The binder covers an exposed strand of an acylphosphatase from Methanospirillum, along with the loop and helix that precede it. It is a nanobody, numbered here sequentially, as is the target, and not by an antibody scheme. All structures and outcomes are computed, and none has been checked by experiment.

Target: MNTNKKKIVIRGSKVHEVGYRVFLLNCALKAGLSGFSASNQISPEYTQIINVCIEGDNDSIKDFEKEIRENWLVKALVDEISTHPYNKRVINIQDFIQLLYIEILNRALHF

Starting binder: QVQLVESGGGLVQPGRSLRLSCAASGYGTIFGYMAWYRQAPGKQRELVASITGGGIITYADSVKGRFTISRDNGKNTVYLQMNSLKPEDTAVYYCNVARRRYWGQGTQVTVSS

At the start, CDR1 forms backbone hydrogen bonds with target Asp79, Ile81 and Thr83. From CDR3, Arg99 forms a salt bridge with target Asp79, and Arg101 with Glu80.

## Design 1

The complex with the binder bearing I30K+G32Y+G54H+A98G is likely tighter than the starting one. Gly32 offered only a backbone hydrogen bond to target Asp79. Tyr32 keeps it, packs against Trp72 and Val78 through Ile81, and hydrogen-bonds to the Arg69 backbone. In CDR2, Gly54 only brushed the target, whereas His54 rests on Trp72 and Val74 and bonds to the backbone of Val74 and Ala76.

Lys30 gives up isoleucine's packing on Arg69 and Trp72, and Gly98 recedes from Asp79 and Glu80. The new rings plausibly outweigh these losses, though no mutation is isolated. This becomes the current lead.

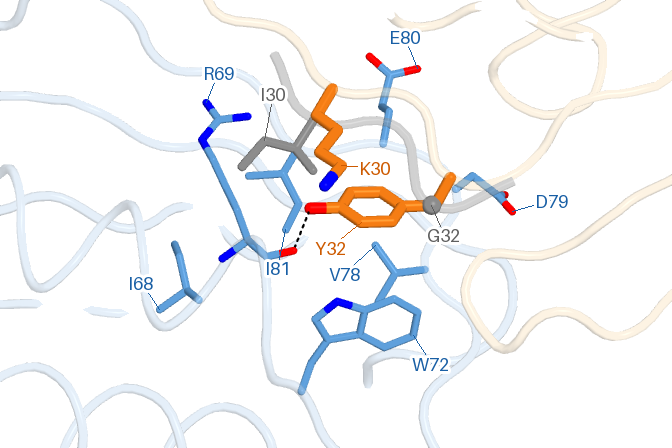
G32Y and I30K near target Arg69, Trp72 and Asp79, with old side chains gray, new ones orange and target residues blue. Each close-up shows one of several predicted models, with close polar atoms joined by dashes; the text goes by what most predictions agree on, which may be fewer bonds.

## Design 2

Owing to G53V, the predicted complex weakens sharply. Binder Gly53 grazed target Trp72, and the valine variant cannot be placed reliably. Crowding in this setting is possible, but no contacts are available to show it.

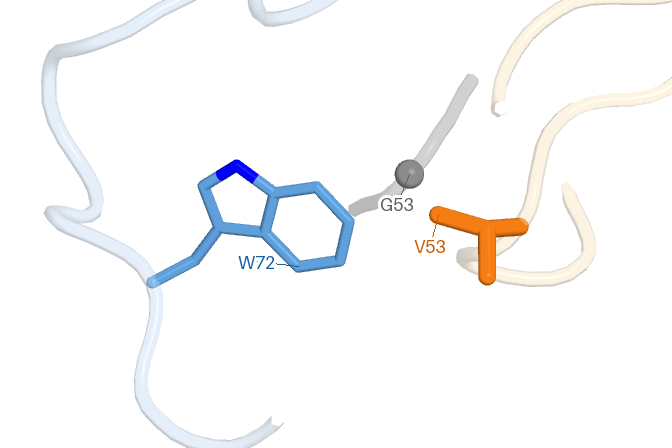
G53V beside target Trp72.

## Design 3

G98Y is expected to weaken binding greatly. Binder Gly98 lies just against target Asp79 and Glu80, and the variant has no dependable pose. A spot that accepts alanine or glycine may lack room for a ring.

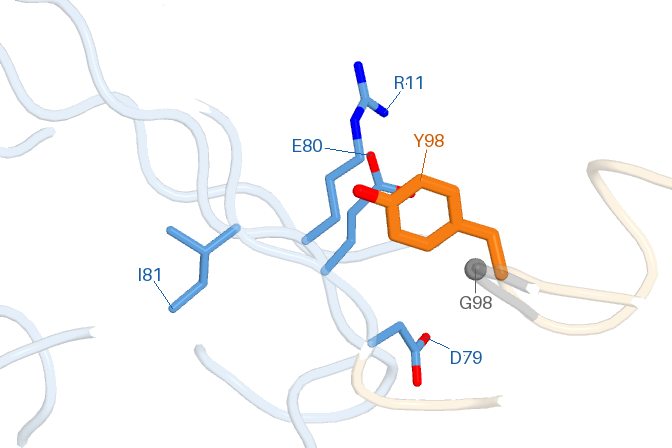
G98Y, overlaid on the earlier pose, near target Asp79 and Glu80.

## Design 4

Note that T52N is expected to strengthen the complex. Binder Thr52 had no lasting target contact, and Asn52 only brushes Leu77, too little to explain the gain. The mutation joins the current lead.

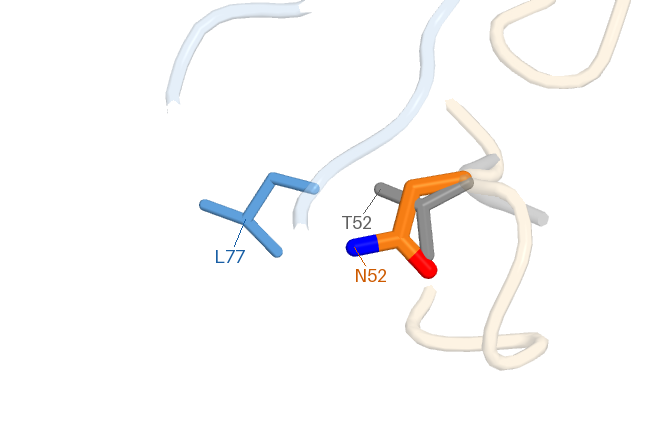
T52N beside target Leu77.

## Design 5

The K30I+F31Y+Y32G+I56G variant is predicted to lose much of its affinity. Binder Ile30 regains packing on target Arg69, Tyr31 lies on Glu80 as phenylalanine did, and position 56 stays out of contact. Gly32, however, retains only the backbone bond to Asp79. Losing the tyrosine's broad packing and hydroxyl bond is the likeliest cause.

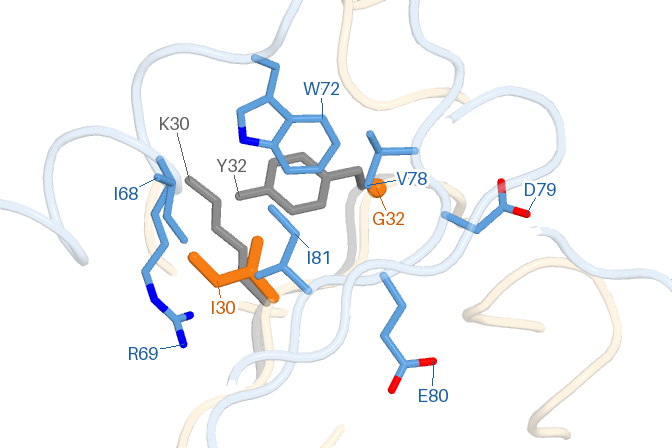
Y32G and K30I near target Arg69, Trp72 and Ile81.

## Design 6

With G28D+Y32F+G53A+H54G, the complex is likely looser than with the current lead. Binder Asp28 preserves glycine's backbone bonds, and Ala53 packs on target Val78. Phe32 keeps the ring contacts but has no hydroxyl for the Arg69 backbone, while Gly54 loses all of histidine's hold on the loop. Either loss could contribute.

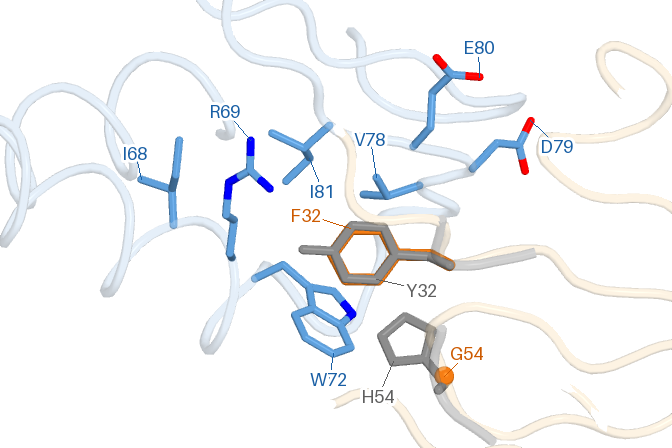
Y32F and H54G, with target Arg69, Trp72 and Val78.

## Design 7

Owing to G28P+T29V+Y32P+R101W, the modelled complex weakens severely, and no convincing pose emerges. Proline lacks an amide hydrogen and restricts the backbone, which could disrupt the pairing of binder positions 28 and 32 with the target strand. Trp101 also cannot form arginine's salt bridge to Glu80. These effects cannot be separated.

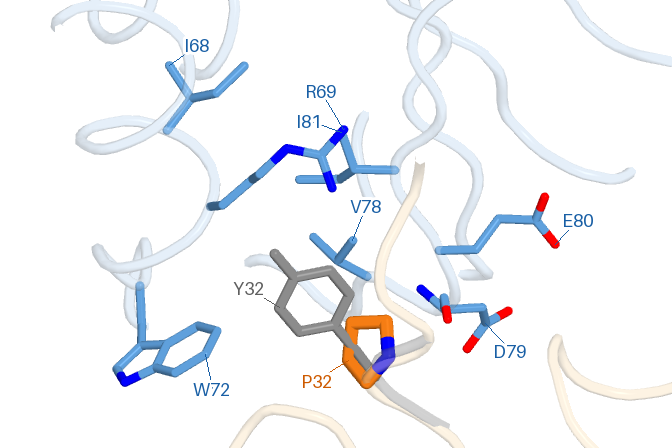
Y32P, overlaid on the earlier pose, near target Trp72 and Asp79.

## Design 8

T29I+G53V+R100E is expected to improve binding. Binder Ile29 packs on target Ser82 as threonine did, and position 100 makes no steady contact with either side chain. Val53 now sits against Trp72, Leu77 and Val78, a hydrophobic patch that glycine scarcely reached, and His54 gains a hydrogen bond to Trp72.

The same valine fared badly in design 2, so its effect seems to depend on context, perhaps Asn52 or the accompanying mutations. All three pass into the current lead.

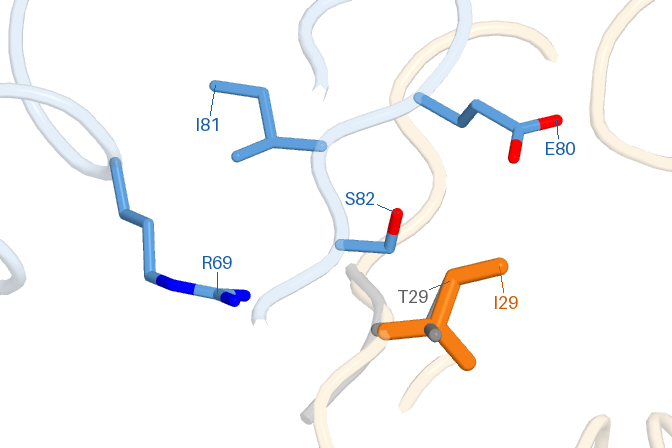
T29I near target Ile81 and Ser82.

## Design 9

Note that Y27S+I29N+Y32F+R99H is expected to weaken the complex considerably. No reliable pose is found. Binder Tyr27 had no steady contact, but the other mutations replace the residue packed on target Ser82, remove the hydroxyl bonded to Arg69 and neutralize a partner of Asp79. No single one can be blamed.

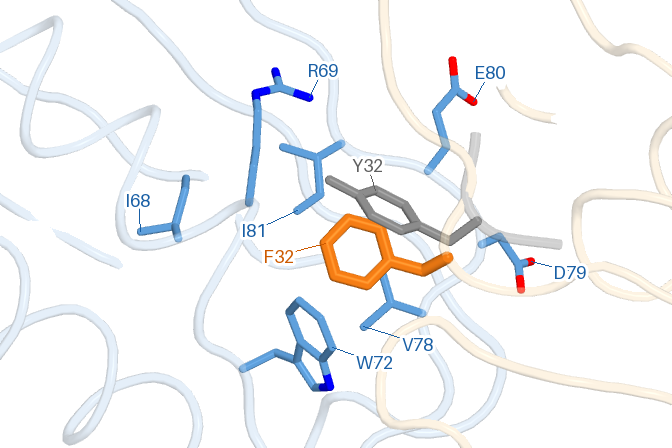
Y32F near target Arg69, Trp72 and Val78.

## Design 10

The H54V variant is predicted to lose affinity. Binder His54 packed on target Val74 and hydrogen-bonded to Trp72 and the backbone of Val74 and Ala76. Valine has no polar side-chain atoms and merely grazes Trp72. Tyr32 also loses its packing on Arg69 and Trp72, suggesting that the histidine helps seat CDR1 too.

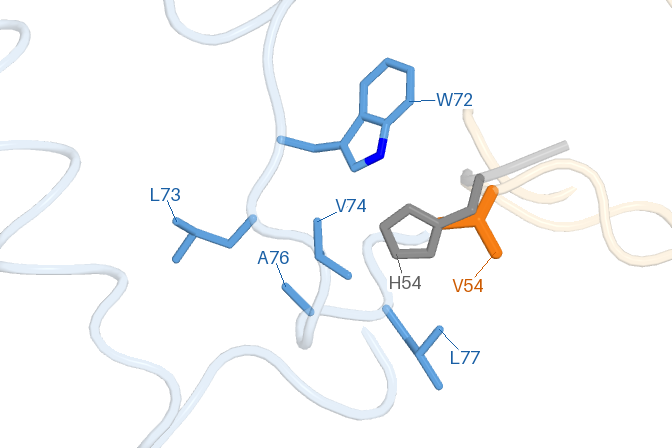
H54V beside target Trp72, Val74 and Ala76.

## Design 11

The complex with the binder bearing F31H is likely far looser than with the current lead. Binder Phe31 packed on target Glu80, and the histidine variant finds no settled pose. A smaller, more polar ring may support CDR1 less well, but that contact hardly explains so large a drop.

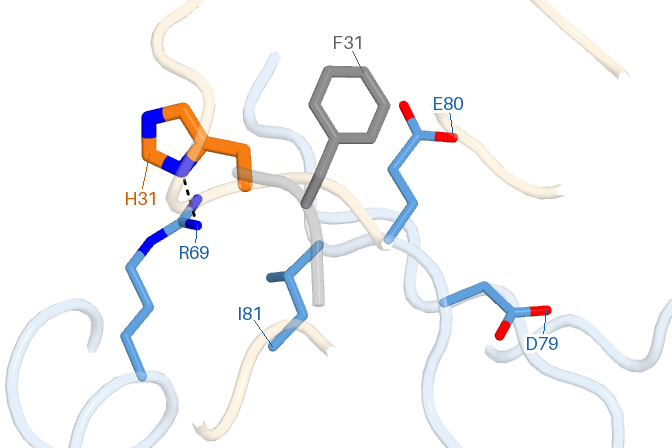
F31H near target Asp79 and Glu80.

## Design 12

With R99H, the predicted complex holds about as well as before. Binder His99 still packs on target Asp79 but loses the salt bridge, while His54 gains packing on Trp72. The bridge therefore seems dispensable here. The current lead keeps Arg99.

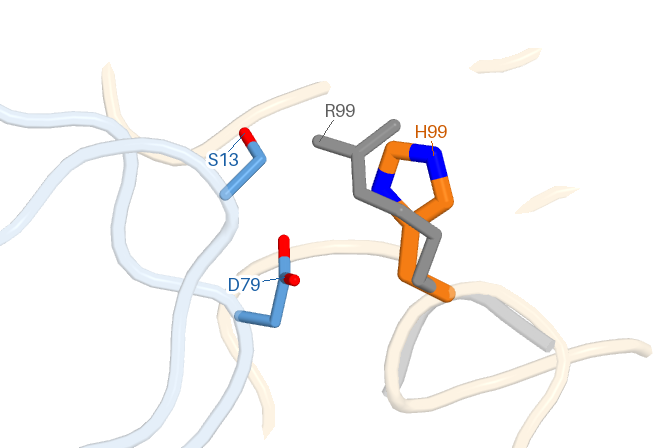
R99H near target Ser13 and Asp79.

## Design 13

R101Y is expected to weaken binding drastically. Binder Arg101 packed on target Arg11 and Glu80 and formed a salt bridge with the latter. Tyrosine would remove the like-charge pairing with Arg11, yet the variant has no credible pose. The bridge, or arginine's flexible reach, probably matters more than that repulsion.

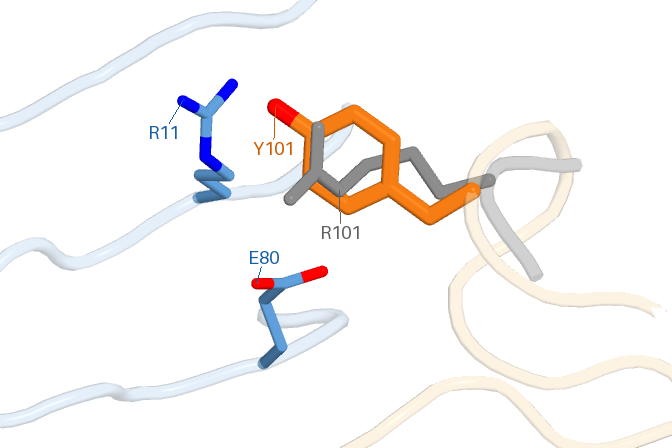
R101Y, overlaid on the earlier pose, near target Arg11 and Glu80.

## Design 14

Note that Y27H+G28E+Y32A is expected to weaken the complex greatly, leaving its arrangement uncertain. Binder Tyr27 made no steady contact, and Gly28 bonded through its backbone. Ala32 is the main suspect, since a methyl group cannot span target Arg69, Trp72 and the strand as tyrosine did.

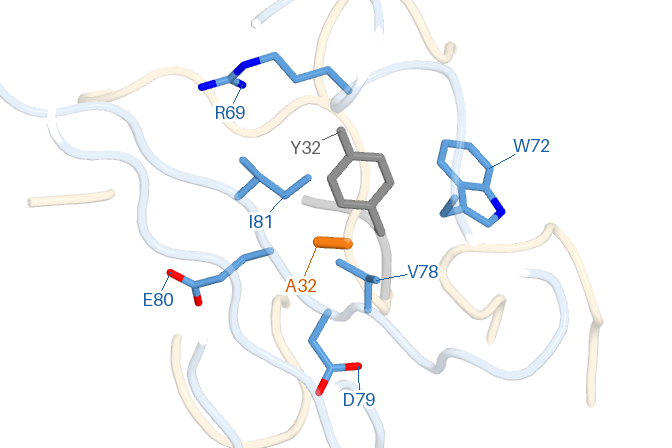
Y32A, overlaid on the earlier pose, near target Arg69, Trp72 and Ile81.

## Design 15

The Y32H+R99N+Y102L variant is predicted to lose much of its affinity and cannot be positioned with confidence. Binder Tyr102 only skimmed target Glu80, and Arg99 has already proved replaceable, at least by histidine. Suspicion falls on His32, which is shorter and more polar than tyrosine and may not reach Arg69.

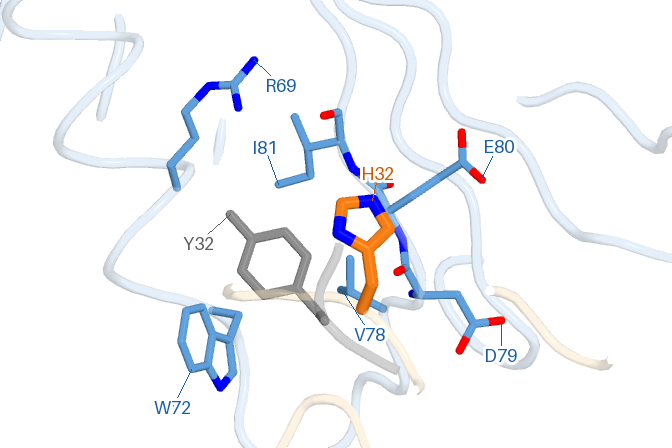
Y32H, overlaid on the earlier pose, near target Arg69, Trp72 and Val78.

## Design 16

With Y33K+H54Y+R99K+Y102N, the complex is likely much looser, and its pose is unresolved. Lys99 conserves the charge, and Tyr102 had little contact to lose. Lys33 replaces a ring packed on target Asp79, and Tyr54 may be too long to reproduce histidine's hydrogen bonds. The cause remains uncertain.

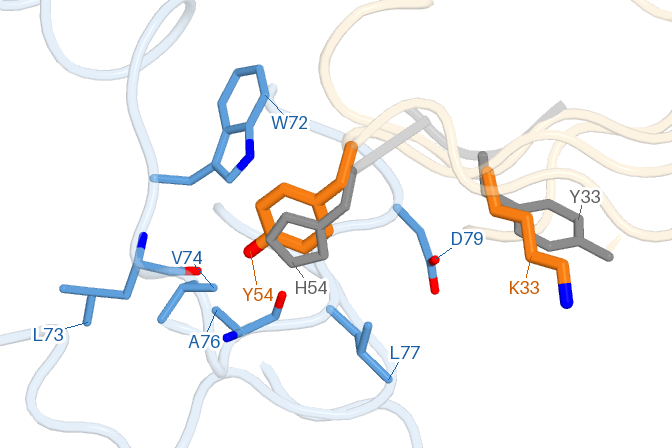
H54Y and Y33K, overlaid on the earlier pose, near target Trp72, Val74 and Asp79.

## What the target wants

Design 8 is the best overall, with a confidently modelled interface and predicted binding far better than at the start. It carries T29I+I30K+G32Y+T52N+G53V+G54H+A98G+R100E.

Final binder: QVQLVESGGGLVQPGRSLRLSCAASGYGIKFYYMAWYRQAPGKQRELVASINVHGIITYADSVKGRFTISRDNGKNTVYLQMNSLKPEDTAVYYCNVGRERYWGQGTQVTVSS

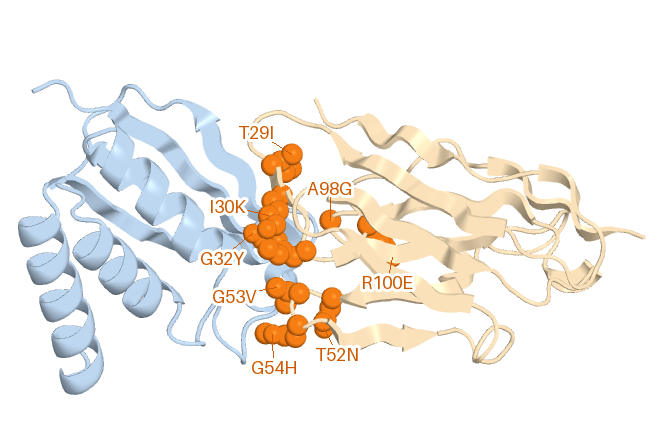
The final complex, with the target pale blue, the binder pale orange and side chains that differ from the start as orange spheres.

The predictions favor a CDR1 backbone paired with target Asp79, Ile81 and Thr83, with tyrosine at binder position 32 lying between Trp72 and the strand and bonding to Arg69. Every replacement of that tyrosine fared worse, though always alongside other mutations. They also favor histidine at 54 for hydrogen bonds to the target loop, and phenylalanine at 31 and arginine at 101 against Glu80. Asparagine at 52 helps for unclear reasons, and valine at 53 suits the hydrophobic patch only in some settings. Position 99 accepts arginine or histidine.

The same predictions argue against a bulky ring at 98, an aromatic residue at 101, loss of the polar ring at 54 and, more tentatively, proline where CDR1 pairs with the target strand.